Interviewer: The target is peptide deformylase, and the binder is a nanobody. Both chains are numbered sequentially from their first residue.
Target sequence: MSILEILYYPDKRLRTIADPVVAVSDDTNQIINDMFDTMYFKKGIGLAATQVNIHQQIIVIDLYKKNKQRLVFINPSITKKTGIISIPESCLSIPQIYEIVPRSEKITIQSLDQYGNKFEMEANNLLAICIQHEVDHLFGKLFIDHLSPLKIKKIHKKIKKLSKTFKKNQFPL
Starting nanobody: QVQLQESGGGLVQAGGSLRLSCAVSGITVSDNTMYWYRQAPGKQRELVAIITSDGSKGYADSAKGRFTISRDNTKNTVYLQMDNLKPEDTAVYYCNANDNNAQYWGQGTQVTVSS

The two are predicted to dock like this:
Amino acid sequence: MSILEILYYPDKRLRTIADPVVAVSDDTNQIINDMFDTMYFKKGIGLAATQVNIHQQIIVIDLYKKNKQRLVFINPSITKKTGIISIPESCLSIPQIYEIVPRSEKITIQSLDQYGNKFEMEANNLLAICIQHEVDHLFGKLFIDHLSPLKIKKIHKKIKKLSKTFKKNQFPL
Amino acid sequence: QVQLQESGGGLVQAGGSLRLSCAVSGITVSDNTMYWYRQAPGKQRELVAIITSDGSKGYADSAKGRFTISRDNTKNTVYLQMDNLKPEDTAVYYCNANDNNAQYWGQGTQVTVSS
Repeated sequence: MSILEILYYPDKRLRTIADPVVAVSDDTNQIINDMFDTMYFKKGIGLAATQVNIHQQIIVIDLYKKNKQRLVFINPSITKKTGIISIPESCLSIPQIYEIVPRSEKITIQSLDQYGNKFEMEANNLLAICIQHEVDHLFGKLFIDHLSPLKIKKIHKKIKKLSKTFKKNQFPL
Repeated sequence: QVQLQESGGGLVQAGGSLRLSCAVSGITVSDNTMYWYRQAPGKQRELVAIITSDGSKGYADSAKGRFTISRDNTKNTVYLQMDNLKPEDTAVYYCNANDNNAQYWGQGTQVTVSS
């Protein structure tokens, strides 16, 4: 078990565009396992390799964290989007920020699995939202990028305030 | 103890259909991502289909449009409906479940498609 360091907004490395995985290897599977351990420890349902400063196109998802039903998407490509759904989103890289983001309700995704096999999947609702969120990370996009400039300014103020509160509470007496 | 038992293979002519079953004990199929793989002699094992716990389904390009994965939660069983079978579908078909601690495989069922 290894807990990876999560990058936090506005870290510029969150904007890095991930490289395709050329071949799924033992090293790839070690990254996958560490990403799941990190995701579970931080109580997330999805994690992209970009968020842990690994610039490969790897996403891990487990919507039912307790059951450890691991989904792995390598070199994912969303090929079809239909419908519109808007629910609150959050991100391990942007703590305590919750915003409603419009997403496609149903998607078709092409990907490699953890063994390097190509597959295509139709996903809907929460799974579709989670996949779209994590694929955005691989291309340097954050869920807050979908928001108006006014909402972004409010978010920046909130992040600055949280940073100051965090430092104050951690100073030794 | 986790056990996966495949059945429903056999000899079929090209263009025909088969339905494979995977009876599962020791884990709940609705709580797990379930897979079908196949392996022809001298070839690497390849993915055929996936069904997630929320019921989302994925297929390899070779299976898309011809094969359908499904499950029956009351029987704790996963199915692979194979239609319009081709000689290149000839393989041993395996049911698989994977969690963070282990992979579980069935013994496989032979599918032979004659021309």
Every structure and every effect discussed here is computed, with the effects scored on predicted binding interfaces, and none is a laboratory measurement.

Interviewer: Please excuse the basic question, but what does the double swap S53A and G58D do to affinity for the target?

Designer: In the starting design, S53 in CDR2 packs against Y64 of the target and hydrogen-bonds to its Q69. G58, also in CDR2, sits near target E120 and M121 with little real contact. The pair is predicted to reduce affinity by a large margin, so the starting design remains the running best. The model finds no reliable placement for this mutant, so there are no new contacts to read. One plausible factor is that D58 brings a negative charge close to target E120, which is also negative, but the two swaps can't be separated here.

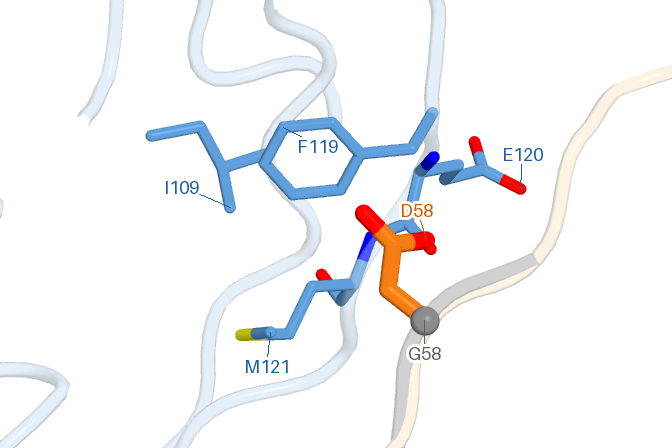
G58D near I109, F119, E120 and M121 of the target, with the old side chain in gray, the new one in orange and the target in blue; the mutant is laid onto the earlier design's pose. Only one of the repeated predictions is pictured each time, with dashes for its possible hydrogen bonds; a bond that most other predictions lack is treated as absent in the text.

Interviewer: Now CDR3. Does the N100I and Q103L variant bind the target more tightly than the running best does?

Designer: N100 packs on target K68 and R70, while Q103 packs on target Y115 and hydrogen-bonds to it. The prediction is no: far less tightly, and the starting design stays in place. Again the modelled complex is too uncertain to give trustworthy contacts. Both swaps replace a polar side chain with a greasy one, and L103 can't make the side-chain hydrogen bond that glutamine can. That may be part of the loss, though the blame can't be divided.

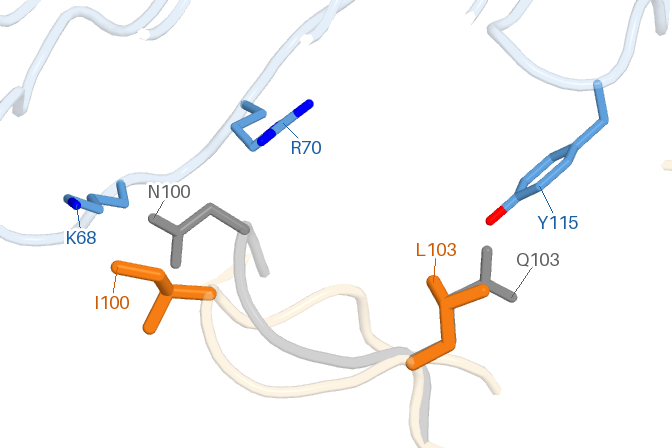
N100I and Q103L beside K68, R70 and Y115 of the target, with the mutant laid onto the earlier design's pose.

Interviewer: If we introduced T33I and I50L together, should we expect the binder to improve?

Designer: T33 in CDR1 packs on target L71, and I50 in CDR2 packs on target M121. Yes, a large improvement is expected, and this mutant becomes the running best. I33 now packs on target Q69 as well as L71, and L50 keeps M121. Some packing disappears elsewhere: Y37 leaves target Y115, and T52 and S56 both leave M121. A likely contributor is the larger greasy side chain at 33, which suits a leucine neighbor, but the pair arrived together and neither swap earns sole credit.

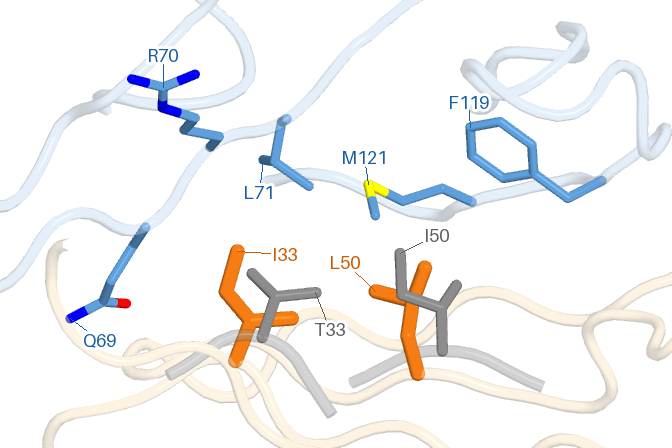
T33I and I50L with Q69, R70, L71, F119 and M121 of the target.

Interviewer: Building on that, what does Y59E with N98V do to affinity?

Designer: Y59 pairs with target E120 through backbone hydrogen bonds, and N98 in CDR3 only comes near target K68. The pair is predicted to reduce affinity greatly, so the running best is unchanged. No dependable pose emerges. E59 would place a negative charge by target E120, and repulsion could well hurt, but N98V came along too and its share is unknown.

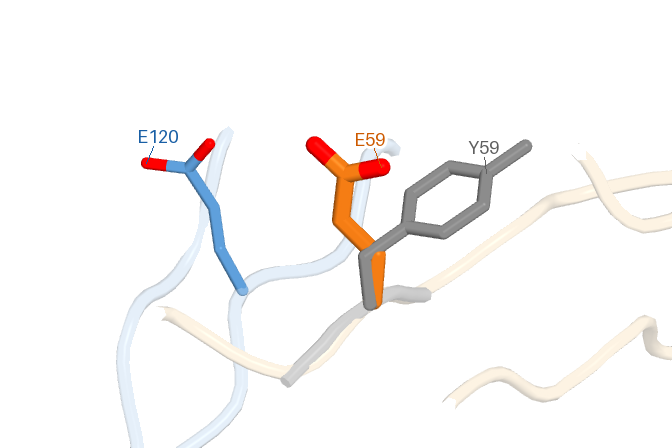
Y59E close to E120 of the target.

Interviewer: Does the S56W variant bind more tightly than the running best?

Designer: S56 lies close to target E122, A123, N124 and L127 without gripping any of them. The predicted answer is no, it binds less tightly, and S56 is kept. That comes despite new contacts: W56 packs on target L63, A123 and L127 and hydrogen-bonds to N124, while D54 gains a hydrogen bond to Y64. The cost is next door, where K57 loses its backbone pairing with target E122. Tryptophan's bulk probably disturbs that pairing, which would explain why more contact doesn't mean a better mutant.

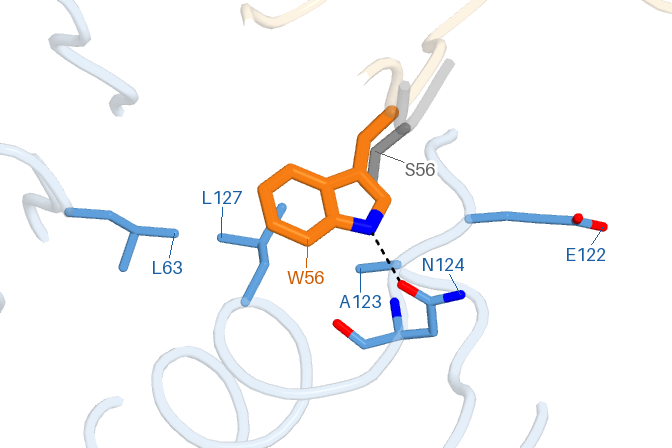
S56W with L63, E122, A123, N124 and L127 of the target.

Interviewer: Should we expect improvement from I33N plus N101Y?

Designer: I33 packs on target Q69 and L71, and N101 merely approaches target K68. No, a decline is expected, and both original residues stay. N33's side chain hydrogen-bonds to the backbone of target Q69 and R70 and still packs on Q69, but its packing on L71 is gone. Y101 packs on target N67, and S53 picks up packing on Q69. Trading a greasy side chain for a polar one beside L71 may cost more than the new hydrogen bonds return, though N101Y could also be involved.

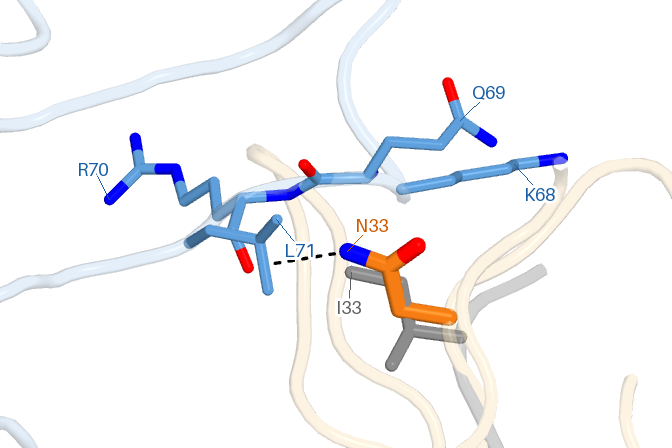
I33N near K68, Q69, R70 and L71 of the target.

Interviewer: Back to position 53, this time with proline. What does S53P do to affinity?

Designer: In the running best, S53 hydrogen-bonds to target Q69. The swap is predicted to raise affinity, a plain gain, and it is carried forward as the new running best. P53 packs on target Y64 instead. Q69 isn't abandoned: N32 now hydrogen-bonds to it and packs on it, and the backbone of I33 hydrogen-bonds to it, while D31 gives up its own backbone bond there. Proline offers a compact, nonpolar surface to the tyrosine ring, which is a reasonable explanation for the gain.

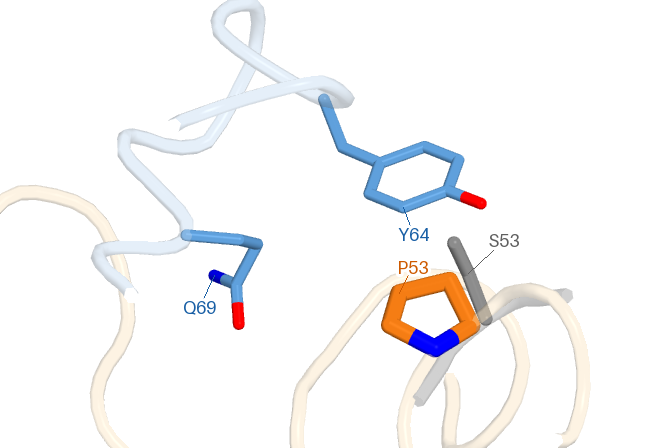
S53P with Y64 and Q69 of the target.

Interviewer: With proline in place, does Y59V plus D99F bind more tightly?

Designer: Y59 is still paired with target E120 through its backbone, and D99 in CDR3 sits near target N67 and Q69 without much contact. The prediction is no, just about as tightly, so the running best stands. V59 keeps the backbone pairing, and F99 packs on target N67. S56 gains a hydrogen bond to the backbone of N124, while D61 exchanges its salt bridge with target K118 for backbone pairing and packing on the same residue. The unchanged pairing at 59 suggests that the ring there adds little.

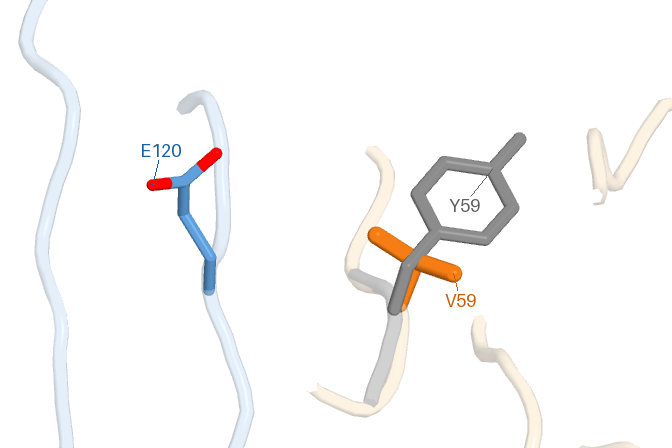
Y59V beside E120 of the target.

Interviewer: If D99 becomes lysine instead, as D99K alone, should the binder improve?

Designer: D99 has the same loose position near target N67 and Q69. No meaningful change is expected, and aspartate is retained. K99 packs on N67, and T52 gains packing on Y64. Since even a reversal of charge hardly matters, this spot probably has no strong charge preference.

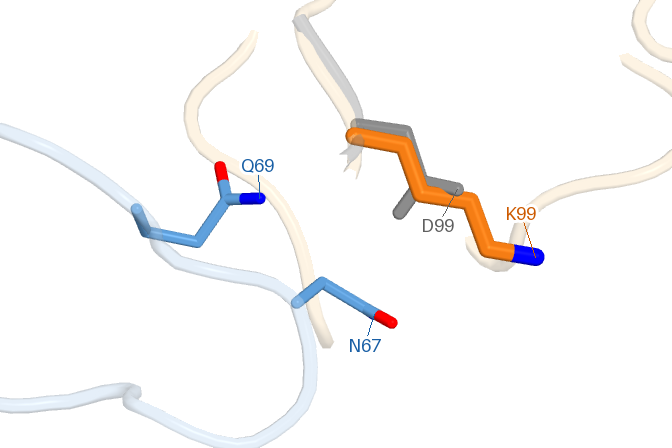
D99K near N67 and Q69 of the target.

Interviewer: And Y59F, which only removes the tyrosine's hydroxyl?

Designer: The link at 59 is the backbone pairing with target E120. Predicted affinity is left about where it was, and the running best doesn't change. F59 makes the same backbone pairing, so the hydroxyl appears dispensable.

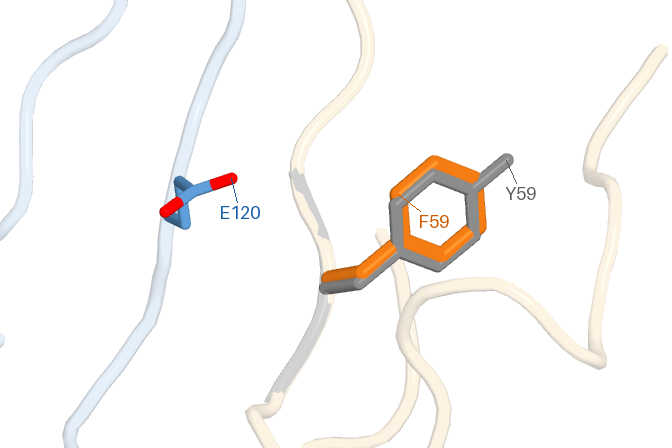
Y59F beside E120 of the target.

Interviewer: Does the L50V and P53R double mutant bind more tightly than the running best?

Designer: L50 packs on target F119 and M121, and P53 packs on target Y64. The prediction is no, far less tightly, and both swaps are dropped. V50 retains only a slight touch on M121, while R53 still packs on Y64. T52 gains packing on M121, but L47 loses F119, D61 loses its salt bridge with K118, and N101 loses its hydrogen bond to R70. Those scattered losses may contribute, but this mutant alone can't say which swap is responsible.

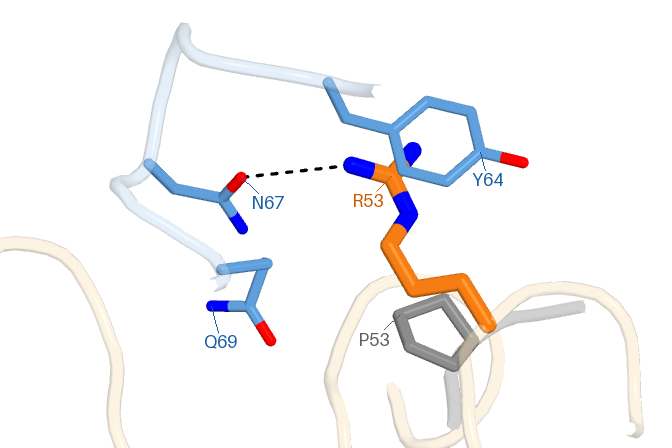
P53R with Y64, N67 and Q69 of the target.

Interviewer: Suppose we introduce I33T, restoring the original threonine. Is improvement expected?

Designer: I33 packs on target Q69 and L71, and its backbone hydrogen-bonds to Q69. No, a steep decline is expected, so isoleucine stays. T33's side chain hydrogen-bonds to the backbone of Q69 and packs on Q69, but contact with L71 is lost. N32 and the backbone of N98 also let go of Q69, and N100 loses its backbone pairing with N67; Y37 regains packing on Y115. Losing greasy surface against L71 is the likeliest root, and this swap was made alone.

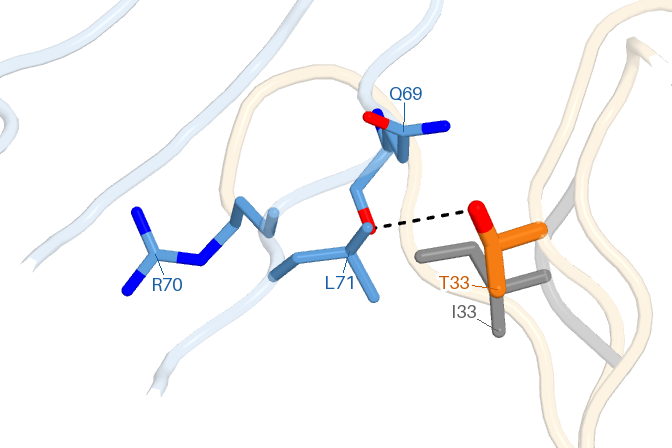
I33T with Q69, R70 and L71 of the target.

Interviewer: What does a larger side chain there, I33Y, do to affinity?

Designer: It replaces the same isoleucine contacts with target Q69 and L71. Affinity is predicted to fall sharply, and the running best holds. The model can't place this mutant with confidence. Tyrosine is bulkier and carries a polar hydroxyl, so it may simply fit poorly.

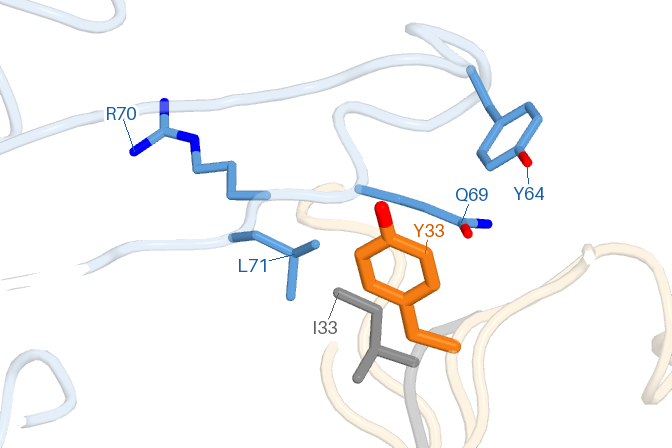
I33Y near Y64, Q69, R70 and L71 of the target.

Interviewer: Does N98T bind more tightly?

Designer: N98 hydrogen-bonds to target Q69 through its backbone. Predicted binding is about equal, so asparagine is kept. T98 preserves that backbone bond, although N101 loses its hydrogen bond to R70. Because the backbone does the work at 98, the change of side chain plausibly matters little.

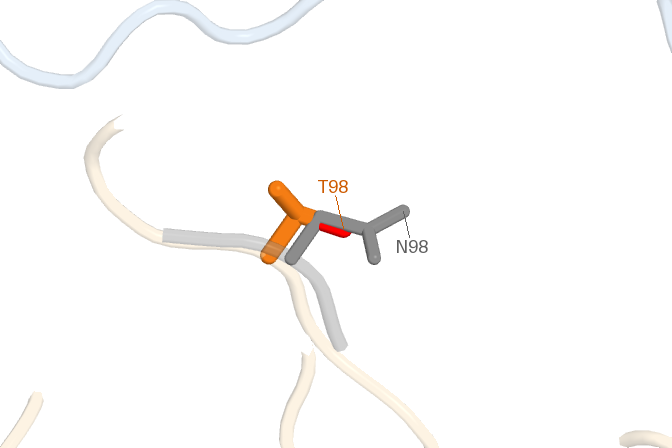
N98T in the nanobody, where no target residue is close enough to be drawn.

Interviewer: Should I33K with T52S improve the binder?

Designer: I33 has its packing on target Q69 and L71 and its backbone bond to Q69, and T52 packs on L71 too. No, a large decline is expected, and neither swap is adopted. The pose is too uncertain to list contacts. A charged lysine is a poor match for L71, which may explain much of it, but T52S also trims a greasy methyl and isn't tested separately.

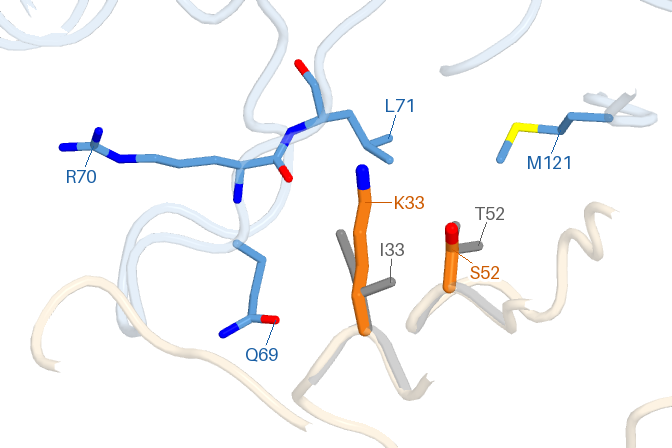
I33K and T52S with Q69, R70, L71 and M121 of the target, the mutant laid onto the earlier design's pose.

Interviewer: What does L50V do by itself?

Designer: L50 packs on target F119 and M121. Alone, the swap is predicted to leave affinity about the same, and leucine remains. V50 only brushes M121, so the shorter side chain seems tolerated despite the lost packing. This also shifts suspicion for the earlier L50V and P53R failure toward P53R, or toward the combination.

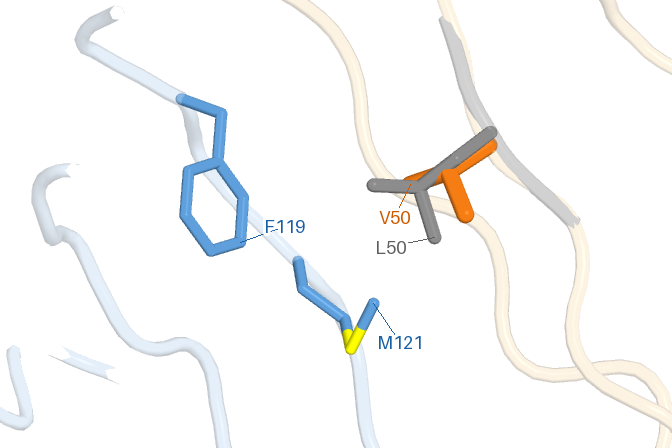
L50V with F119 and M121 of the target.

Interviewer: Does N100S bind more tightly than the running best?

Designer: N100 pairs with target N67 through its backbone. The prediction is no, just about as tightly, so N100 stays. S100 keeps the pairing and adds packing on K68; D99 packs on N67, while N101 loses its bond to R70. A small polar residue seems an adequate substitute here.

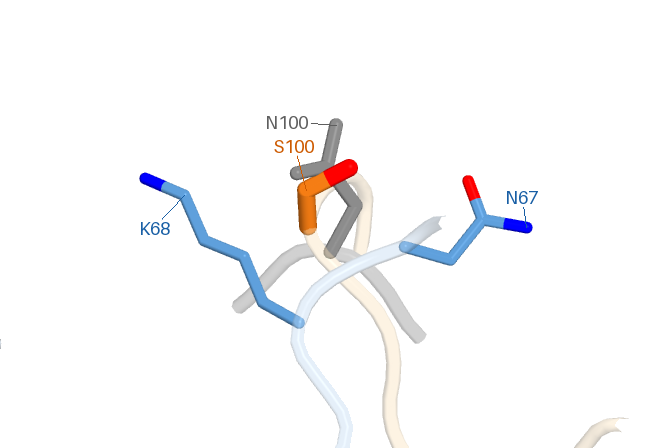
N100S with N67 and K68 of the target.

Interviewer: If we introduced G58M, should we expect improvement?

Designer: G58 sits beside target E120 and M121 with minimal contact. No, a decline is expected, and glycine is kept. M58 packs on F119 and M121, but L47 loses N117 and F119, and L50 loses M121. S56 gains a hydrogen bond to the backbone of N124, and D61 gains backbone pairing and packing with K118. The bulky newcomer probably displaces packing that was already useful.

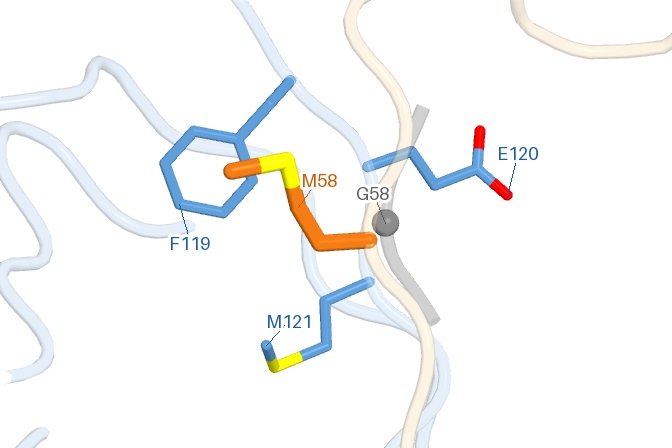
G58M with F119, E120 and M121 of the target.

Interviewer: Which design finishes as the overall best?

Designer: The one carrying T33I, I50L and S53P, predicted to be far better than the start.
Final nanobody: QVQLQESGGGLVQAGGSLRLSCAVSGITVSDNIMYWYRQAPGKQRELVALITPDGSKGYADSAKGRFTISRDNTKNTVYLQMDNLKPEDTAVYYCNANDNNAQYWGQGTQVTVSS

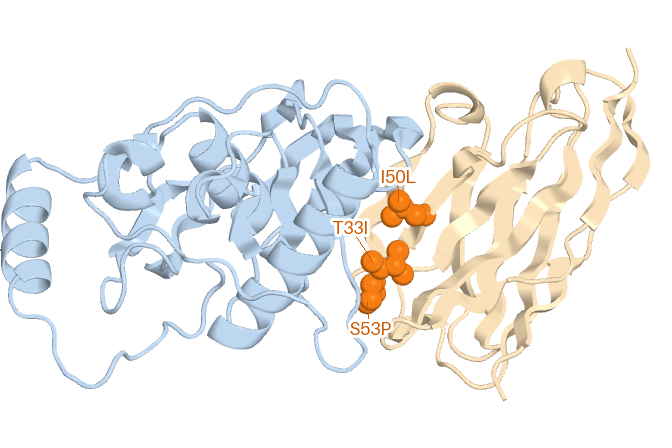
The whole final complex, with the target in pale blue, the nanobody in pale orange and the side chains changed from the start as orange spheres.

Interviewer: So what does this target want from a binder?

Designer: The predictions favor a greasy, mid-sized side chain at 33, facing target L71. Isoleucine does best; threonine and tyrosine each fail alone, and asparagine and lysine fail in pairs. At 50, leucine or valine serves. At 53, compact proline against Y64 is favored, with arginine suspect but not isolated.

Along the target's 117–124 strand, backbone pairing by K57 and Y59 is worth protecting. Position 59 accepts phenylalanine, and valine in a neutral pair, but glutamate is a risk beside E120. Keep 56 small and 58 as glycine: tryptophan and methionine gain contacts there yet lose overall. K64 and D61 form salt bridges with E120 and K118 in the final model, sensible to keep though never swapped.

In CDR3, 98 and 100 work largely through their backbones and tolerate small polar residues, while 99 is permissive. Q103 hydrogen-bonds to Y115, so a polar side chain is the cautious choice; its only swap failed alongside N100I. Above all, don't judge a swap by its new contacts alone. Check what its neighbors give up.